Client: I'm looking at a small target whose surface has one glutamate that much of my binder seems to lean on. The target is a DUF3343 domain-containing protein from Clostridia, and this may be a single domain of it.
Target: MIQKIPRYLLTFHSTSGAIAVERFCKKHKIPGRLIPVPREISASCGLSWAVEAEQEKCLTQVELEFEDEIEGKWLLDI
The binder is a nanobody, numbered straight along its chain.
Starting binder: DVQLVESGGGVVQPGGSLRLSCVASGYTISDYFHGWYRQAPGKEREKVAHIATDGGTQYADSAKGRFTISRDESKNTVYLQMNSLRPEDTAAYYCRARNLFLRRRYWGQGTLVTVSS

Computed backbone of the complex, before any changes:
Amino acid sequence: MIQKIPRYLLTFHSTSGAIAVERFCKKHKIPGRLIPVPREISASCGLSWAVEAEQEKCLTQVELEFEDEIEGKWLLDI
Amino acid sequence: DVQLVESGGGVVQPGGSLRLSCVASGYTISDYFHGWYRQAPGKEREKVAHIATDGGTQYADSAKGRFTISRDESKNTVYLQMNSLRPEDTAAYYCRARNLFLRRRYWGQGTLVTVSS
Repeated sequence: MIQKIPRYLLTFHSTSGAIAVERFCKKHKIPGRLIPVPREISASCGLSWAVEAEQEKCLTQVELEFEDEIEGKWLLDI
Repeated sequence: DVQLVESGGGVVQPGGSLRLSCVASGYTISDYFHGWYRQAPGKEREKVAHIATDGGTQYADSAKGRFTISRDESKNTVYLQMNSLRPEDTAAYYCRARNLFLRRRYWGQGTLVTVSS
């Protein structure tokens, strides 16, 4: 009975990129969390940064700062 | 076919200004992140400025307060306004476009900026 909601996910080339994003978001109080990459996605590392879709604007700073670490972006109901 | 063409480079005295242009074809610029990068002889390419799809911007510390990235969607063009130029700004300047959803990345050919007296 867990309700899935739309979320944006960032995936990364490496685990170190994912961890760096988490540290950055914690420092700057940016919403989101690390989750295991959903099985619907094929990615180079097993961690993703997830945020609810209505909070997508909070990702702009992350995307600008970590452009080289980010492998891709997805929108999924999870 | 995606193409990025930079222009506006040249020779300028210290304290001067230049405006670089990056004309894009083959895509709509509001769908892509854009950045300006530069590479001086013997150095690695470094980020100067970025602009996100929603218009948010970020600057390298060396550029803050002097450079402004902007875009004009009607001309499908991204700009870098460079003010208060210094000899250390001498480099080849490159435009980059990226779409994170499509996982696509493109570079222009570069435009040379020389700051010298």
What is that glutamate doing?

Consultant: It is the target's E67, near the end of a helix. In the starting complex the binder's Y37, H50, R96 and R98 all reach it. Along the same helix lie the target's T60, E63 and L64, and past I70 a strand carries E71, G72, K73 and W74. So the binder faces an acidic helix with a greasy spot at L64, beside a strand edge where its third loop, CDR3, lies. Bear in mind that both the structures and the binding effects here are computed, not measured, and may be mistaken.

Client: Start with H50 in CDR2, which rests against the target's L64 and E67. Will H50Y let the binder engage the target more strongly?

Consultant: No, about as strongly, by prediction. Y50 still covers L64 and E67 and adds a hydrogen bond to E67. Meanwhile the binder's A52 loses its contact with L64, D54 its contact with T60, and R96 its salt bridge with D68. Perhaps the gains and losses cancel. The current lead keeps H50.

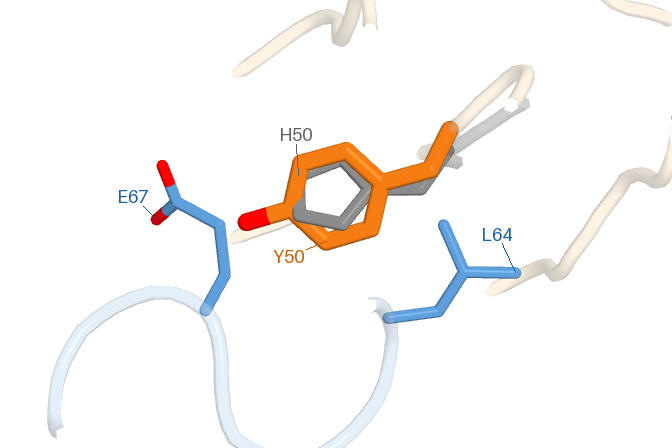
H50Y in CDR2, with the old side chain in gray, the new one in orange and the target's L64 and E67 in blue. Dashes in these pictures mark polar contacts in a single prediction; the discussion ignores those that don't recur across predictions.

Client: Next is F33 in CDR1, lying against the target's E63 and L64. I only have budget for variants that improve binding. Does F33Y qualify?

Consultant: It qualifies; predicted binding goes up. Y33 keeps the contacts with E63 and L64 and adds a hydrogen bond to E63. A likely reason is that the ring still suits L64 while its hydroxyl gives the polar glutamate a partner. Y33 enters the current lead.

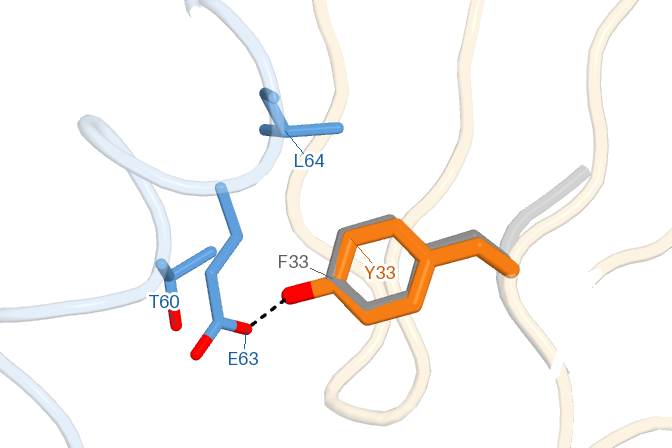
F33Y in CDR1, beside the target's T60, E63 and L64.

Client: Now two CDR3 mutations together, R98L/L100W. R98 makes a salt bridge with E67 and hydrogen bonds to the backbone of E67, I70 and E71. L100 touches E63 and K73, and its backbone hydrogen-bonds with K73. Is binding to the target diminished in this variant?

Consultant: Yes, severely diminished, according to the prediction, which no longer places the binder reliably on this site. Leucine cannot replace arginine's charge opposite E67, which may be part of the trouble, but the larger tryptophan arrives at the same time, so neither mutation can be blamed alone. The current lead keeps R98 and L100.

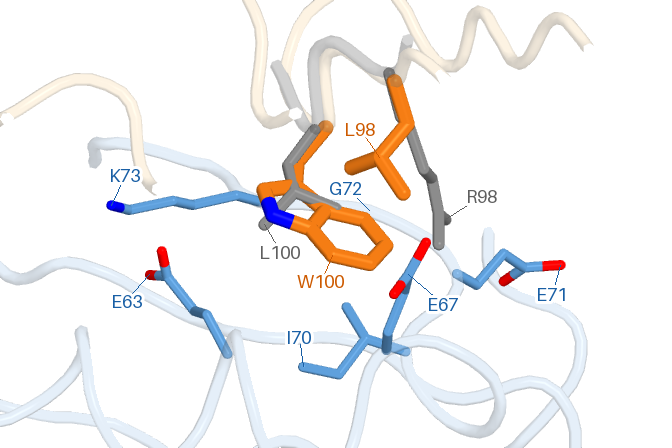
R98L/L100W in CDR3, with the target's E63, E67, I70 and K73 among the residues drawn.

Client: Then take position 100 by itself. Will L100F let the binder engage the target more strongly?

Consultant: No, the model expects about the same strength. F100 keeps the contacts with E63 and K73 and the backbone hydrogen bond with K73, and its ring also reaches E67 and I70. H50 even gains a hydrogen bond to the backbone of L64. The contacts look richer, so they don't explain the flat result. L100 stays in the current lead.

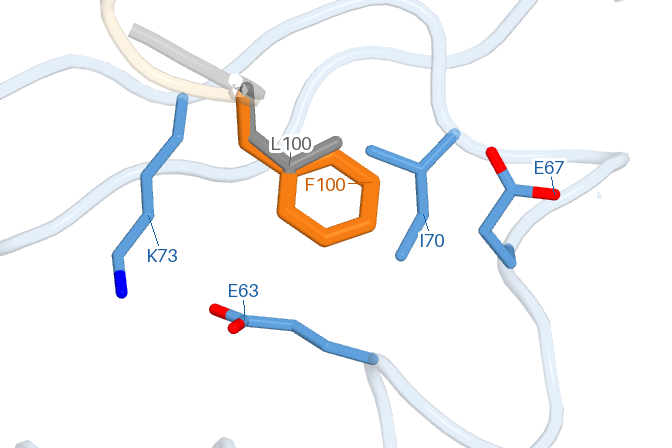
L100F in CDR3, next to the target's E63, E67, I70 and K73.

Client: Another CDR3 pair: R98T/R103Q. R98 is the arginine bridging to E67, and R103 lies against G72 and W74 and hydrogen-bonds to the backbone of K73. I can only pay for variants that gain binding. Does this one qualify?

Consultant: It qualifies; binding is predicted to rise. T98 gives up the salt bridge but still touches E67 and hydrogen-bonds to it. Q103 rests on E71 and G72. H50 picks up hydrogen bonds to E67 and the backbone of L64, while L100 loses its contact with K73. One possible factor is that R103 sits close to the target's K73, and both are positively charged. The two mutations come together, though, so their shares are unknown. Both enter the current lead.

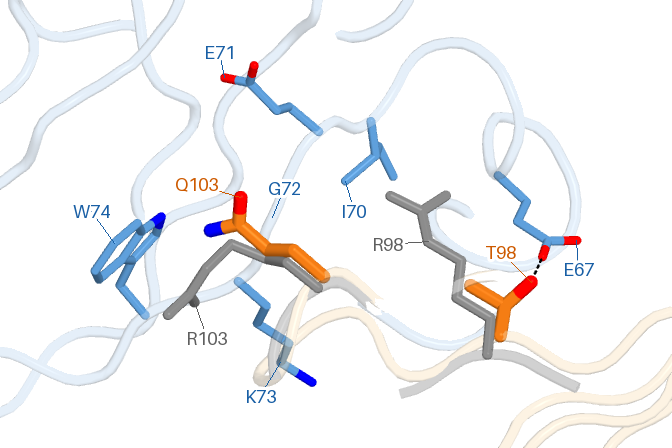
R98T/R103Q in CDR3, with the target's E67, E71, G72, K73 and W74 among the residues drawn.

Client: R105, at the far end of CDR3, hydrogen-bonds to the backbone of the target's E67, I70 and E71. Is binding diminished in the R105S variant?

Consultant: Yes, diminished, by prediction. S105 makes no lasting contact with the target, probably because its side chain is too short to reach. T98 and H50 also lose their contacts with E67, while R96 gains one there and L100 gains one with G72. The current lead keeps R105.

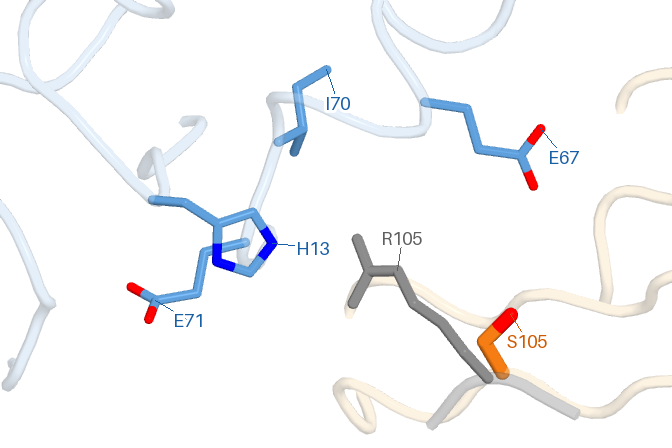
R105S in CDR3, with the target's E67, I70 and E71 drawn.

Client: What about threonine at the same place? Will R105T let the binder engage the target more strongly?

Consultant: No, less strongly, the model suggests. T105 also loses all three backbone partners and finds no lasting replacement. T98 again loses its contact with E67. Threonine is slightly bulkier than serine but still far shorter than arginine, so the same inference about reach applies. R105 remains in the current lead.

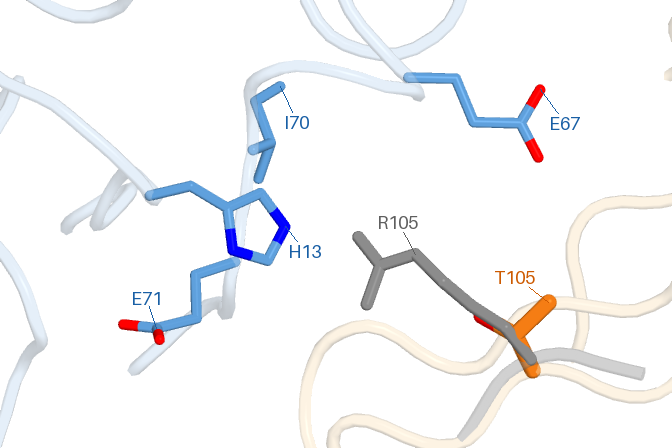
R105T in CDR3, with the target's E67, I70 and E71 drawn.

Client: The current lead now carries T98 and Q103, so I'd like to revisit position 100, where L100 touches E63 and I70. If I fund only improvements, does L100F qualify?

Consultant: It qualifies this time; predicted binding goes up. F100 holds E63 and I70, adds contacts with E67 and K73, and keeps its backbone hydrogen bond with K73. The broad ring probably covers more of this surface than leucine does. Yet similar contacts brought no gain when R98 and R103 were present, so the benefit seems to depend on the neighbors, and the contacts don't show how. F100 enters the current lead.

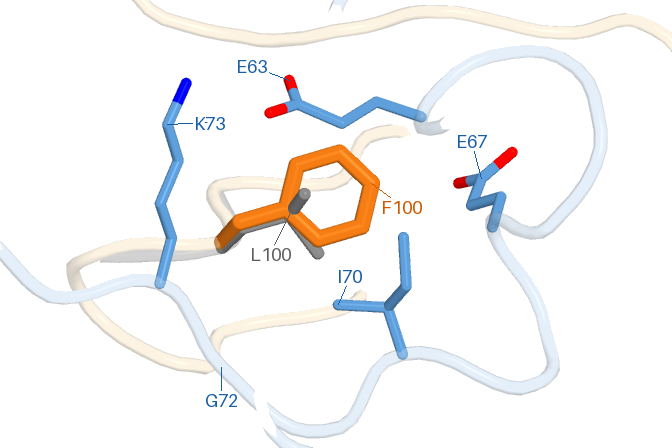
L100F in CDR3 of the T98 and Q103 binder, with the target's E63, E67, I70 and K73 among the residues drawn.

Client: T98 touches E67 and hydrogen-bonds to it. Is binding to the target diminished in the T98P variant?

Consultant: Yes, drastically, by prediction, and the binder's placement on the site becomes unreliable. Proline's side chain has no hydroxyl to offer E67, and its ring stiffens the loop's backbone; either could contribute. T98 stays in the current lead.

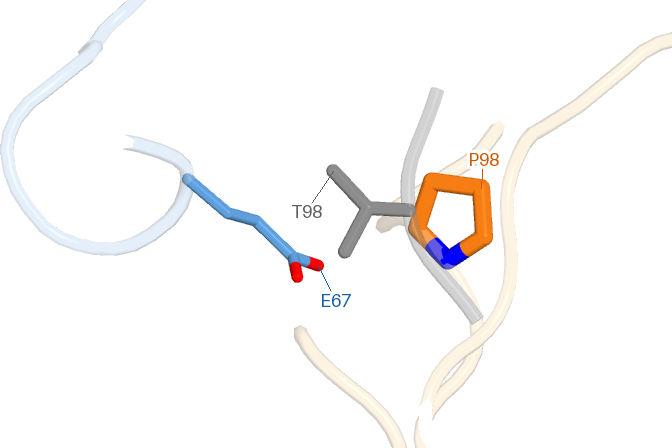
T98P in CDR3, laid onto the earlier design's pose, with the target's E67.

Client: Q103 rests on the target's E71 and G72. Will Q103N let the binder engage the target more strongly?

Consultant: No, far less strongly, the model predicts. Asparagine has the same amide group on a side chain one carbon shorter. N103 loses G72 and keeps only a marginal contact with E71, so lost reach is the likely reason, although the fall is large for so small a change. The current lead keeps Q103.

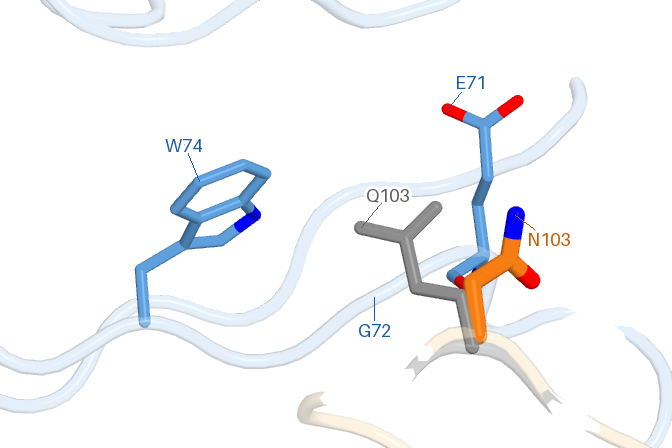
Q103N in CDR3, near the target's E71, G72 and W74.

Client: Back to position 98, with a greasy side chain of similar shape to threonine. My budget covers only gains in binding. Does T98I qualify?

Consultant: It doesn't; predicted binding goes down. I98 still touches E67 but cannot hydrogen-bond to it. That suggests contact alone is not enough here, and that a charged glutamate wants a polar partner. T98 stays in the current lead.

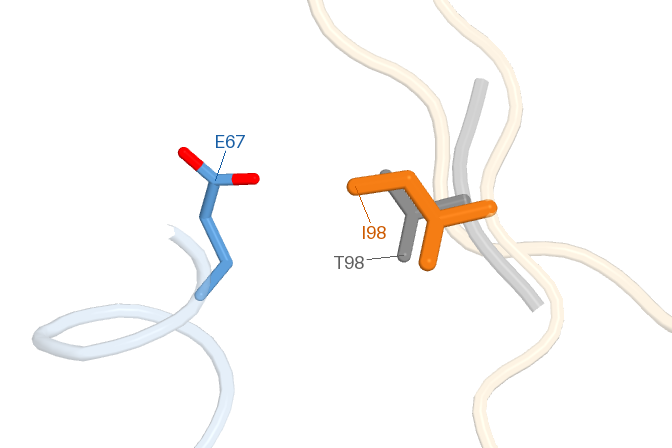
T98I in CDR3, facing the target's E67.

Client: F100 now spreads over E63, E67, I70 and K73. Is binding diminished in the F100T variant?

Consultant: Yes, and heavily, by prediction; the model cannot settle the binder on the site. Threonine is small and partly polar, so it probably cannot cover the surface that the phenylalanine ring does. The current lead keeps F100.

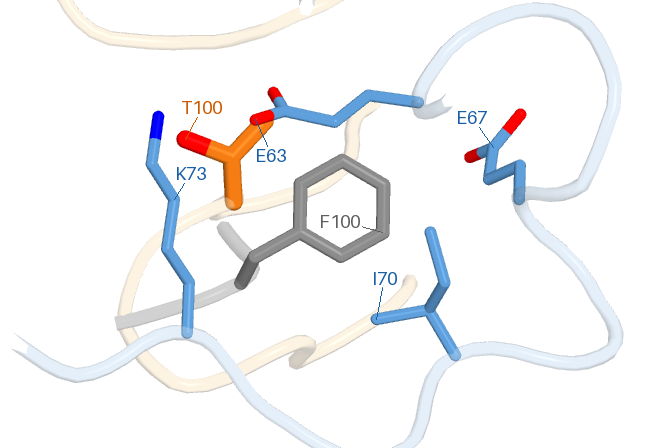
F100T in CDR3, with the target's E63, E67, I70 and K73.

Client: Y33 hydrogen-bonds to E63 and lies against E63 and L64. With so much acid nearby, will Y33R let the binder engage the target more strongly?

Consultant: No, far less strongly, the prediction says. R33 does form a salt bridge with E63, but it loses L64. Elsewhere H50 loses its contact with E67, A52 its contact with L64, and D54 its hydrogen bond to T60. The new charge pair apparently doesn't repay those losses. Y33 stays in the current lead.

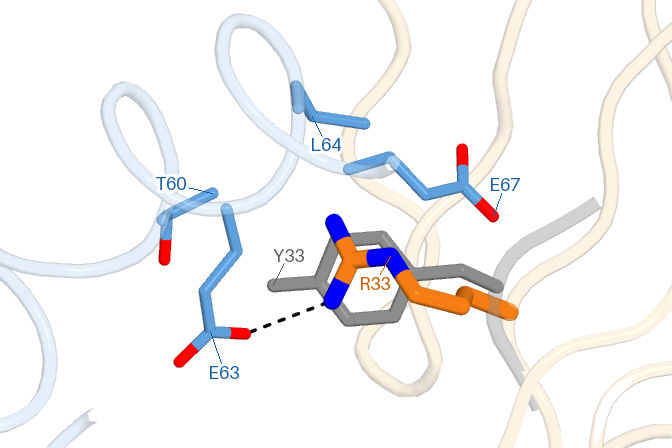
Y33R in CDR1, with the target's T60, E63, L64 and E67.

Client: And an uncharged, flexible side chain there? I'm still paying only for better binding, so does Y33M qualify?

Consultant: It doesn't; binding is predicted to be flat. M33 gives up the hydrogen bond to E63 but keeps the contacts with E63 and L64 and extends to E67. D54 also gains a contact with T60. The added contact may offset the missing hydrogen bond. The current lead keeps Y33.

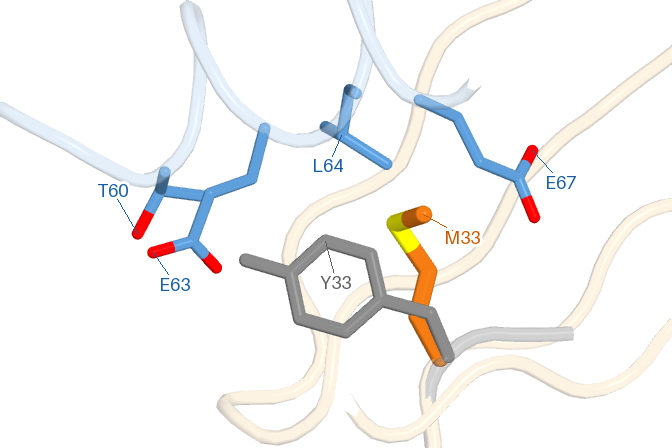
Y33M in CDR1, with the target's T60, E63, L64 and E67.

Client: R96 in CDR3 forms salt bridges with the target's E67 and D68. Is binding to the target diminished in the R96G variant?

Consultant: Yes, diminished, by prediction. G96 has no side chain to reach the target. R105 takes over salt bridges with E67 and D68, but gives up its hydrogen bonds to the backbone of E67 and I70. One arginine probably cannot do both jobs. R96 stays in the current lead.

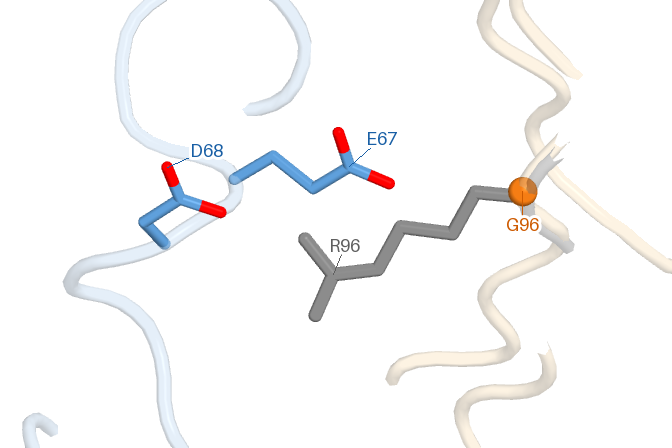
R96G in CDR3, with the target's E67 and D68.

Client: Return to H50, which now hydrogen-bonds to E67 and the backbone of L64 while touching both residues. Will H50M let the binder engage the target more strongly?

Consultant: Yes, more strongly, the model predicts. M50 loses both hydrogen bonds but keeps its contacts with L64 and E67. R96 lets go of D68, while R105 gains a salt bridge with E67 and Y37 a contact with D68. Methionine's flexible, nonpolar chain may simply suit L64 better. M50 enters the current lead.

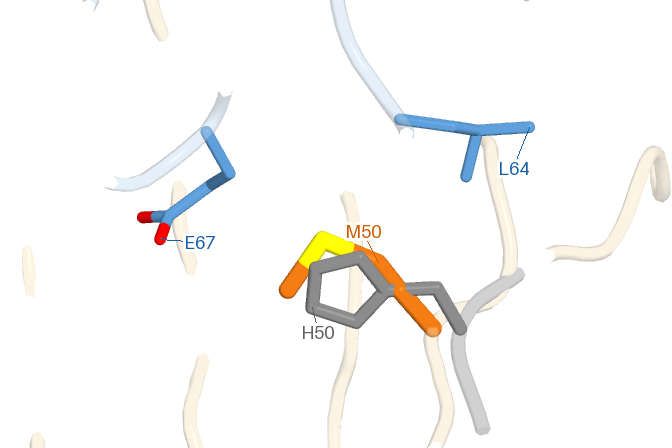
H50M in CDR2, with the target's L64 and E67.

Client: One more CDR3 pair, R96G/F101I. R96 bridges to E67, and F101 lies against Y8, K73 and W74. Does it qualify as a variant that improves binding?

Consultant: It doesn't; predicted binding goes down. G96 loses the salt bridge, and I101 keeps K73 but loses Y8 and W74. Y37 also loses D68, and T98 its contact with E67. R96G alone is already predicted to weaken an earlier lead, so F101I's own share is unclear. The current lead keeps R96 and F101.

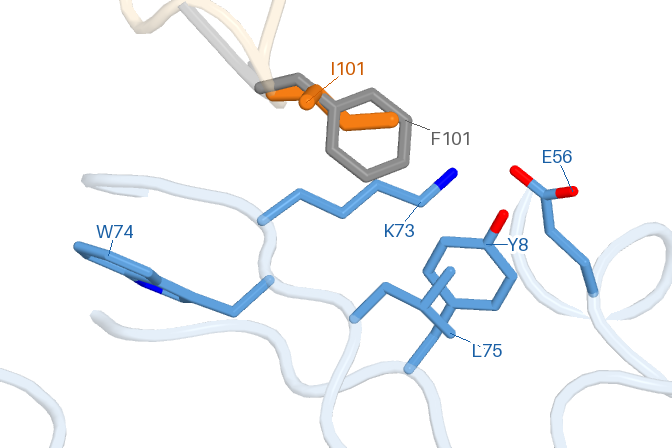
The F101I part of R96G/F101I in CDR3, with the target's Y8, K73 and W74 among the residues drawn.

Client: So where does that leave the binder?

Consultant: The best design overall is the lead with M50. It carries F33Y, H50M, R98T, L100F and R103Q, and its predicted binding is far better than the start's.
Best binder: DVQLVESGGGVVQPGGSLRLSCVASGYTISDYYHGWYRQAPGKEREKVAMIATDGGTQYADSAKGRFTISRDESKNTVYLQMNSLRPEDTAAYYCRATNFFLQRRYWGQGTLVTVSS

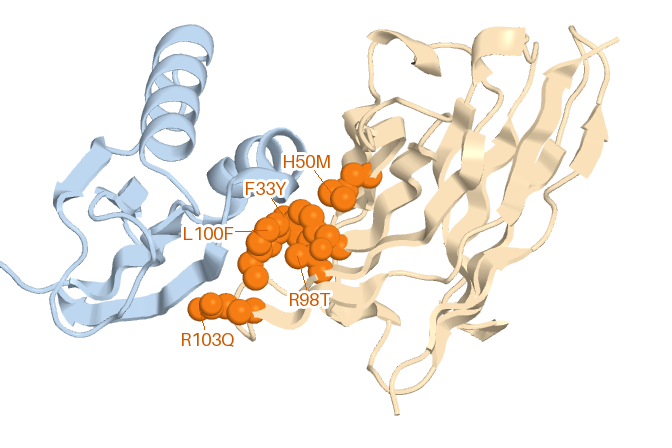
The whole complex, with the target in pale blue, the binder in pale orange and the five changed side chains as orange spheres.

Client: What does this target want from a binder, then?

Consultant: The predictions favor matching each patch separately. Over the helix, position 33 needs a side chain that covers E63 and L64: tyrosine is favored over phenylalanine, methionine does about as well as tyrosine, and arginine is to be avoided despite its charge. Position 50 favors methionine over L64 and E67; tyrosine there only equals histidine, in an earlier lead.

Around E67, keep arginine at 96 for its salt bridge and at 105 for its reach to the target's backbone and to E67. Glycine at 96, or serine or threonine at 105, is predicted to cost binding. Position 98 favors threonine, small and able to hydrogen-bond, over isoleucine and especially proline. Its advantage over arginine is seen only alongside R103Q.

Along the strand, position 100 favors a broad phenylalanine, at least with T98 and Q103 beside it, and threonine there is to be avoided. Position 103 favors glutamine over the shorter asparagine. F101 is worth keeping against Y8, K73 and W74, though its replacement is tested only together with R96G.

The broader lesson is that acidic surroundings don't make every added positive charge useful. The predictions favor a few well-placed arginines, with polar or greasy side chains that fit the surfaces between them.